# Substitutions in a minibinder against a Claviceps Cyanovirin-N domain-containing protein

Target sequence: MYALSLLALLLPLVAADTHNWCTCKSWTKGGDWGVNQQLSYFVCVVDYKGVAKFNPHNHLCERLDGFQFDGDTWEGHCKAAGMGYFPIKPDGTMDISGYPLRVDAALGSC

Starting binder sequence: SKERLEIIKRYFFAATRRFRKIFEGGLEDDEELKATLKQIIEAGQKEIEEDDDSDYDDEYKKTKKIIKKTLKKFMKKLNQ

Every structure and outcome here is a computed prediction, with no laboratory measurement behind it.

## 1. Arg10Asp

In the starting design, our first baseline, binder Arg10 hydrogen-bonds to the backbone of target Pro100 and lies against Pro100 and Arg102. Is Arg10Asp predicted to improve binding, or is it a liability?

It is a severe liability, and the variant cannot be placed reliably on the target. An acid might seem a better neighbour for positively charged Arg102, but aspartate probably lacks the necessary reach, and its side chain cannot donate the hydrogen bond.

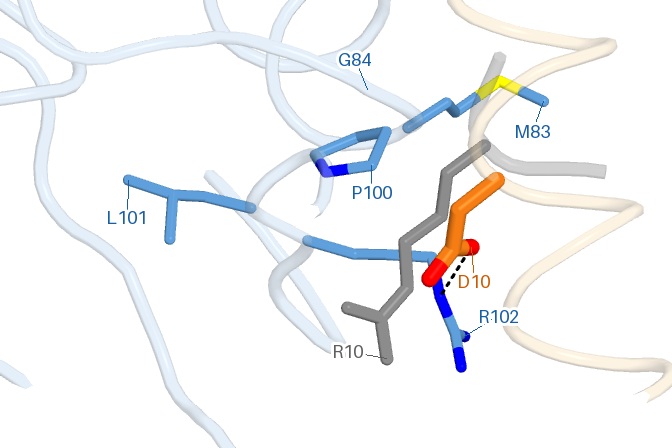
Arg10Asp near target Pro100 and Arg102, with the old side chain gray, the new one orange and target residues blue. Dashes in these pictures mark polar contacts in a single prediction; a bond that most other predictions lack is treated as absent in the text.

## 2. Arg4Ile

Binder Arg4, early in helix 1, only grazes target Tyr99. Does Arg4Ile improve the modelled fit at the interface?

No, predicted binding worsens greatly, and no dependable pose emerges. So faint an original contact does not explain the loss.

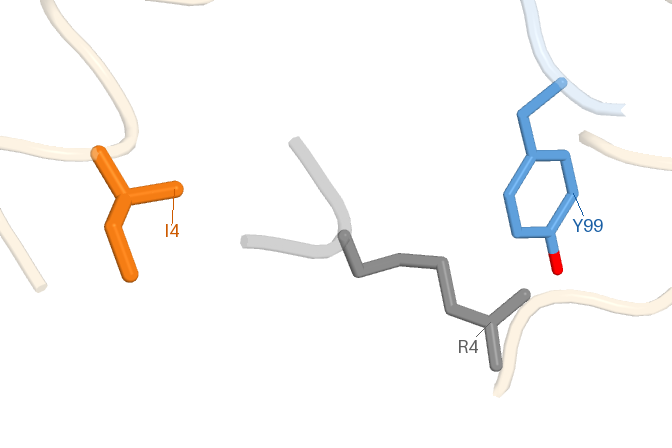
Arg4Ile near target Tyr99, with the variant overlaid on the baseline pose.

## 3. Arg10Gln/Ile66Lys

Binder Arg10 meets target Pro100 and Arg102, while binder Ile66, in helix 3, has no lasting target contact. What affinity change is expected for Arg10Gln/Ile66Lys?

A decrease. Gln10 touches both neighbours but loses the backbone hydrogen bond, and the salt bridge from binder Asp30 to target Lys49 also disappears. These losses may be responsible, though an indirect effect of Lys66 cannot be excluded.

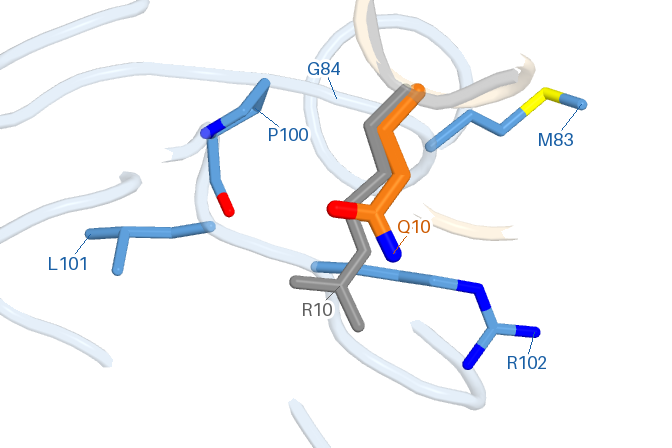
Arg10Gln beside target Pro100 and Arg102.

## 4. Thr36Tyr/Ile40Leu

On binder helix 2, Thr36 touches target Met94 and Ile40 touches target Phe86. True or false: Thr36Tyr/Ile40Leu is predicted to bind less tightly than the baseline.

True. Both positions keep their partners, Tyr36 adds target Thr93, and Leu40 adds Met94. Binder Glu6 even gains a salt bridge to target Arg102. The contacts leave the decline unexplained: touching more residues need not mean fitting better.

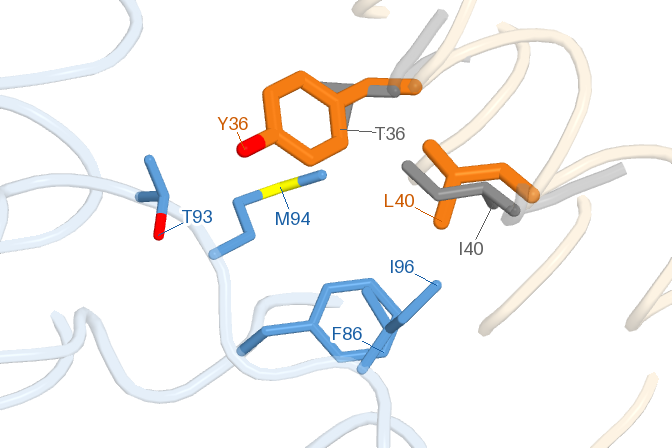
Thr36Tyr/Ile40Leu with target Phe86, Thr93, Met94 and Ile96.

## 5. Phe13Val/Arg17Tyr

Binder Phe13 rests on target Met83. Binder Arg17 faces the target's helices, forming a salt bridge with Asp47, hydrogen-bonding to His77 and touching Ala80 and Ala81. Can Phe13Val/Arg17Tyr out-bind the baseline in the prediction?

No, it falls far short. Val13 still meets Met83, and Tyr17 hydrogen-bonds to Asp47 and His77, while binder Lys21 takes over the salt bridge. A smaller nonpolar surface at 13 or a rigid ring at 17 could be the cause.

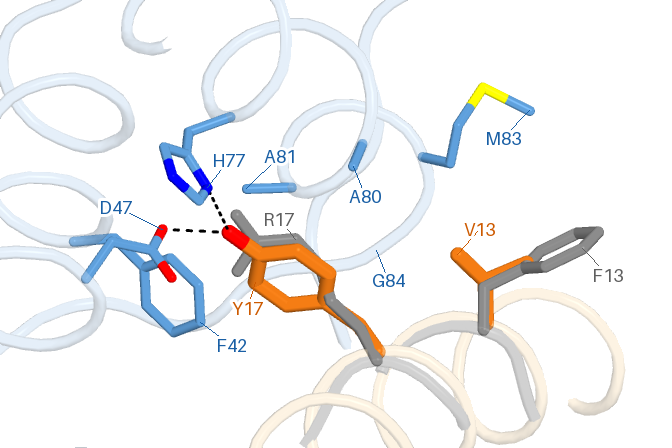
Phe13Val/Arg17Tyr among target Asp47, His77, Ala80 and Met83.

## 6. Arg10Tyr/Phe13Arg

Binder Arg10 and Phe13 sit a helical turn apart, the first against target Pro100 and Arg102, the second against Met83. Should Arg10Tyr/Phe13Arg help or hinder modelled binding?

It hinders it badly, leaving no convincing bound arrangement. Removing arginine's hydrogen bond and putting a charge beside nonpolar methionine are both plausible costs.

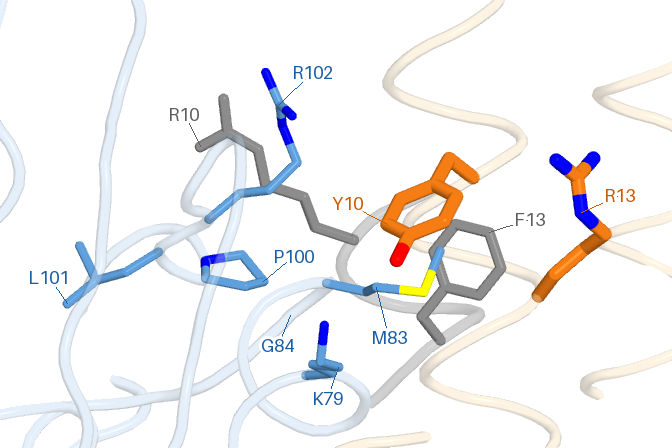
Arg10Tyr/Phe13Arg overlaid on the baseline pose, near target Met83, Pro100 and Arg102.

## 7. Ile7Arg/Arg10Gln

Binder Ile7 leans on target Tyr99, next to where binder Arg10 holds the Pro100 backbone. Does Ile7Arg/Arg10Gln improve predicted complementarity?

No, computed binding is much worse. Arg7 still touches Tyr99, but binder Tyr11 and Glu47 both lose that ring, and Gln10 again lacks the hydrogen bond. The drop exceeds that of variant 3, which hints that Arg7 adds harm by disturbing the packing around Tyr99.

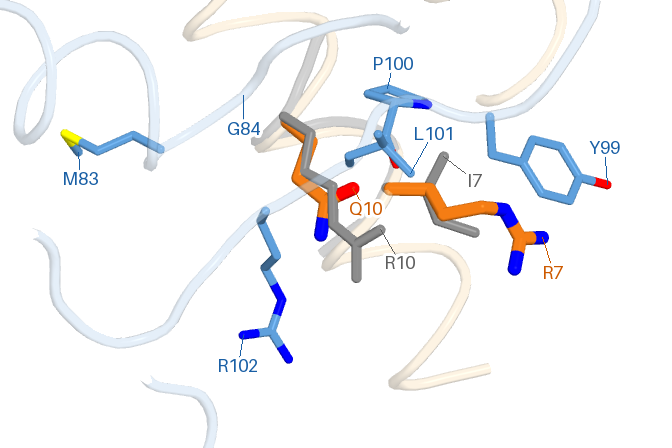
Ile7Arg/Arg10Gln alongside target Tyr99, Pro100 and Arg102.

## 8. Ile7Arg/Glu47Leu

Ile7 on binder helix 1 and Glu47 on helix 2 both contact target Tyr99. How is affinity expected to change with Ile7Arg/Glu47Leu?

It falls steeply, and the pose is too uncertain to read contacts from. Both variants containing Arg7 fare poorly, suggesting that Tyr99 prefers a compact nonpolar partner there, although neither tests the substitution alone.

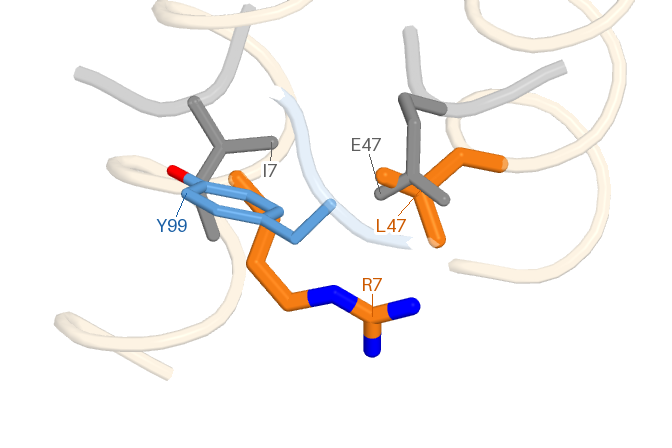
Ile7Arg/Glu47Leu around target Tyr99.

## 9. Ala14Val

Binder Ala14, midway along helix 1, touches target Phe86. True or false: Ala14Val has weaker predicted binding than the baseline.

False; it is predicted to bind more tightly and becomes the new baseline. Val14 keeps Phe86 and reaches target Gly84, probably filling space that alanine leaves empty. Elsewhere, binder Arg18 gains target Val46 and binder Ile40 gains target Ile96, while binder Thr36 loses Met94.

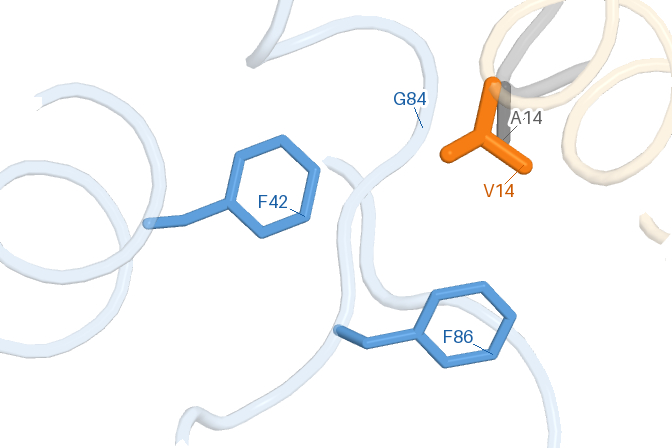
Ala14Val with target Phe42, Gly84 and Phe86.

## 10. Arg17His/Tyr60Gln

Binder Arg17 still engages target Asp47, His77, Ala80 and Ala81, whereas Tyr60 on binder helix 3 has no regular target partner. Can adding Arg17His/Tyr60Gln beat the new baseline's predicted binding?

No, it roughly ties and is not carried forward. His17 makes only a hydrogen bond to Asp47, which binder Lys21 now also touches. Keeping a polar partner for Asp47 may be enough here, even without a salt bridge.

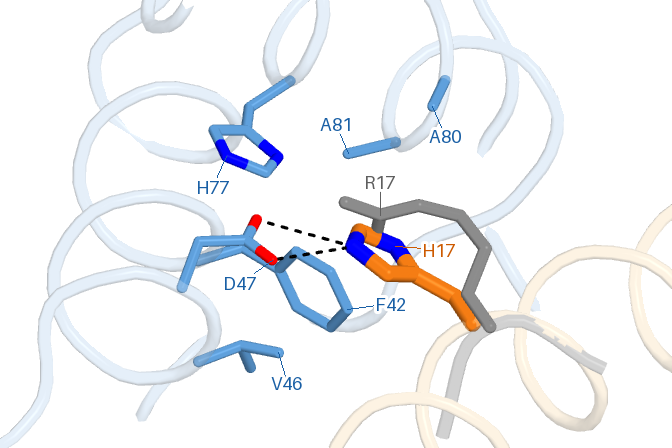
Arg17His near target Asp47, His77, Ala80 and Ala81.

## 11. Arg10Lys

Arg10Lys keeps the positive charge of the binder residue that hydrogen-bonds to target Pro100 and lies along Arg102. Is it a predicted asset or a liability?

A major liability. Lys10 touches both residues but makes no backbone hydrogen bond. Binder Thr36 regains Met94, yet binder Tyr11, Arg17 and Ile40 lose their links to target Tyr99, His77 and Ile96, respectively. Arginine's flat, hydrogen-bonding guanidinium group appears to supply something that charge alone cannot.

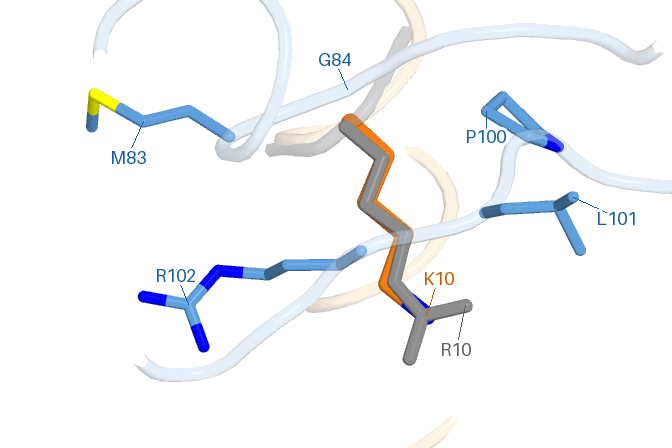
Arg10Lys beside target Pro100 and Arg102.

## 12. Ile40Arg

Binder Ile40 nestles against target Phe86 and Ile96. Does Ile40Arg make the modelled surfaces more complementary?

No, predicted binding deteriorates sharply, with no trustworthy placement of the binder. A long, charged side chain is probably costly to bury against these nonpolar residues.

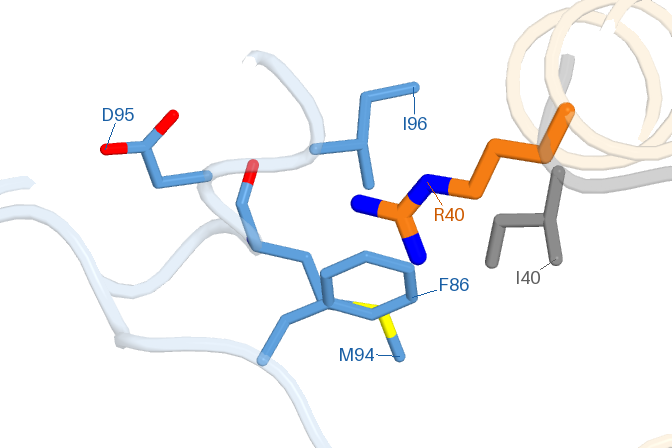
Ile40Arg overlaid on the baseline pose, near target Phe86, Met94 and Ile96.

## 13. Ile7Glu/Gln39Ile

Binder Ile7 contacts target Tyr99, and Gln39 on binder helix 2 contacts target Ile96. What is the expected effect of Ile7Glu/Gln39Ile on affinity?

A large decrease, with a shifted pose. Glu7 trades Tyr99 for a salt bridge to target Arg102, and Ile39 touches target Phe86, Ile96 and Pro100. Binder Arg10 loses its hydrogen bond, and binder Tyr11 leaves Phe86 and Pro100. The new contacts seem to come at the expense of more valuable ones.

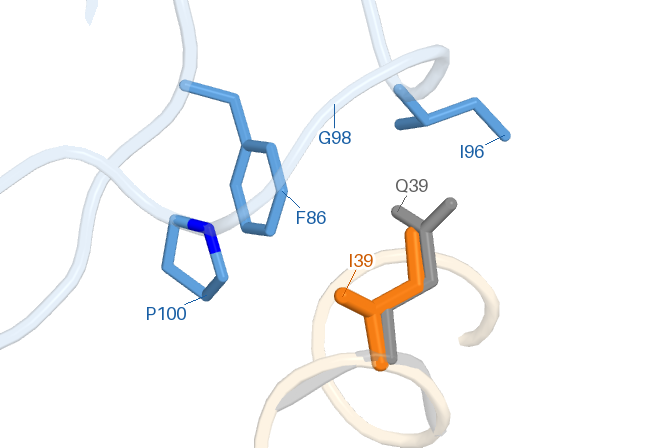
Gln39Ile near target Phe86, Ile96 and Pro100, with the baseline binder overlaid on the new pose.

## 14. Arg18Val/Ala43Lys

Arg18 on binder helix 1 touches target Val46 and Met94, while Ala43 on helix 2 makes no consistent contact. True or false: Arg18Val/Ala43Lys loosens predicted binding.

False; predicted binding tightens, and both substitutions join the baseline. Val18 only brushes Met94, but Lys43 reaches target Ile96. Binder Val14, Lys21 and Thr36 also pick up target Phe42, Asp47 and Met94, respectively. Lysine's hydrocarbon stem may add packing, or the smaller residue at 18 may let its neighbours settle closer; their contributions cannot be separated.

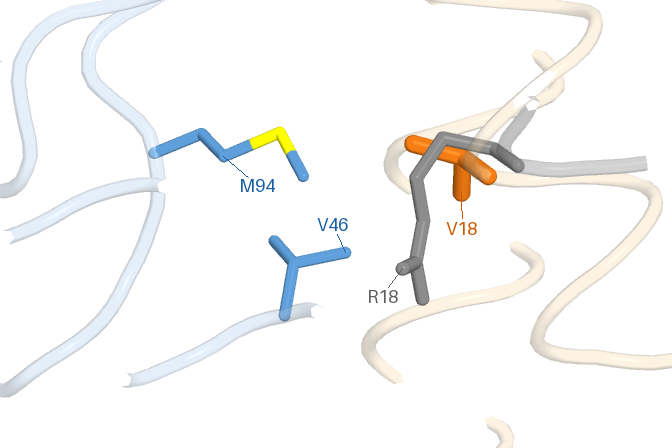
Arg18Val with target Val46 and Met94.

## 15. Tyr11Ser/Phe13Ile

Binder Tyr11 spans target Phe86, Tyr99 and Pro100, and binder Phe13 covers target Met83. Can Tyr11Ser/Phe13Ile surpass the updated baseline in computed binding?

No, it falls short. Ile13 retains Met83, but Ser11 scarcely reaches Pro100. Binder Val14 also loses target Gly84, and binder Lys43 loses target Ile96. Serine probably leaves a gap where the ring sits in the baseline, though Ile13 may share the blame.

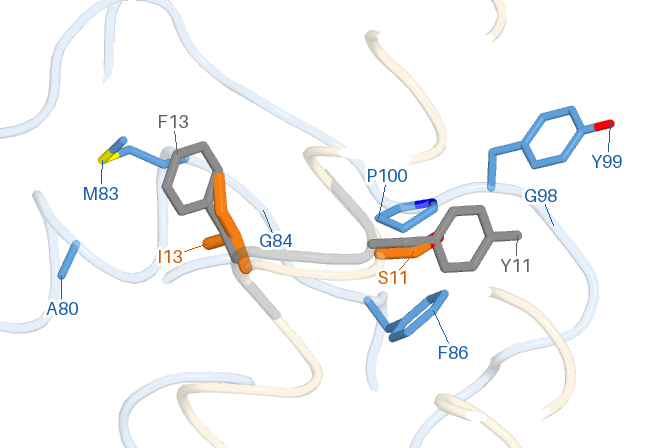
Tyr11Ser/Phe13Ile among target Met83, Phe86, Tyr99 and Pro100.

## 16. Val14Glu/Arg17Leu

Binder Val14 fits against target Phe42, Gly84 and Phe86, while binder Arg17 pairs with target Asp47 and touches Ala80 and Ala81. Does Val14Glu/Arg17Leu strengthen predicted binding or undermine it?

It undermines it severely. Glu14 remains against both phenylalanines, and Leu17 keeps the alanines but loses the salt bridge. Burying an acid while leaving Asp47 without its partner likely outweighs a new hydrogen bond from binder Lys43 to the backbone of target Ile96.

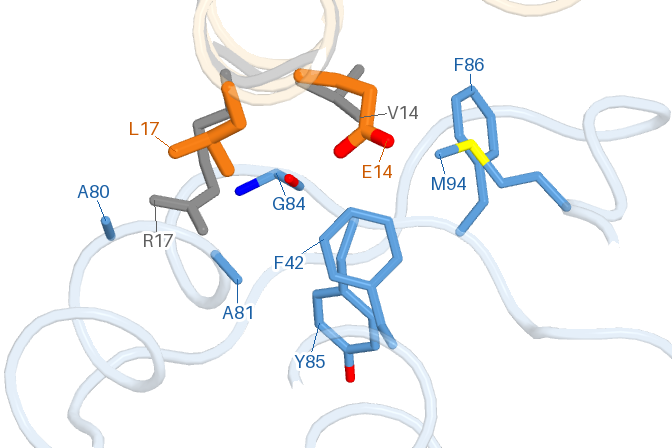
Val14Glu/Arg17Leu near target Phe42, Ala80, Ala81 and Phe86.

## What the target wants from a binder

The best design is variant 14, which carries Ala14Val/Arg18Val/Ala43Lys. Its interface is modelled with confidence, and its predicted binding is far better than the starting design's.

Final binder sequence: SKERLEIIKRYFFVATRVFRKIFEGGLEDDEELKATLKQIIEKGQKEIEEDDDSDYDDEYKKTKKIIKKTLKKFMKKLNQ

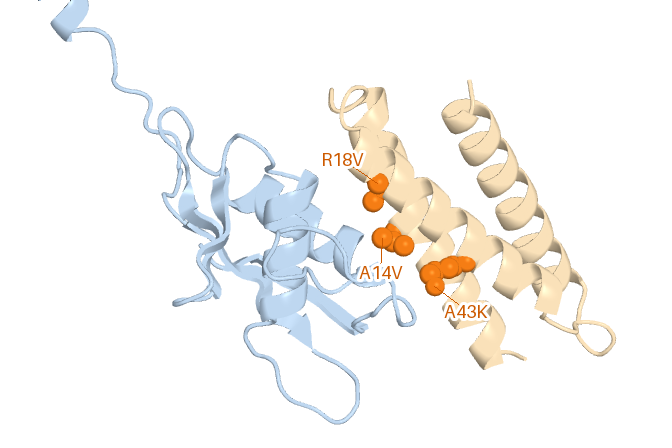
The final complex, with the target pale blue, the binder pale orange and the Ala14Val/Arg18Val/Ala43Lys side chains as orange spheres.

The predictions favor a largely nonpolar face on binder helix 1: isoleucine at 7 against target Tyr99, an aromatic ring at 11 across Phe86, Tyr99 and Pro100, and phenylalanine at 13 on Met83. Those preferences are inferred from paired substitutions. Single substitutions directly support valine over alanine at 14, beside target Phe86, and arginine at 10, where even lysine misses the hydrogen bond to Pro100.

Around this core, the predictions favor a polar partner for target Asp47 at binder position 17, with arginine or histidine performing similarly. On helix 2, they favor isoleucine at 40 against target Phe86 and Ile96, and lysine at 43 when accompanied by valine at 18.

They disfavor charge at binder position 40, and probably at 7, 13 and 14. Replacing binder Arg4 is also risky despite its marginal contact, as is gaining new contacts by displacing Arg10 and Tyr11.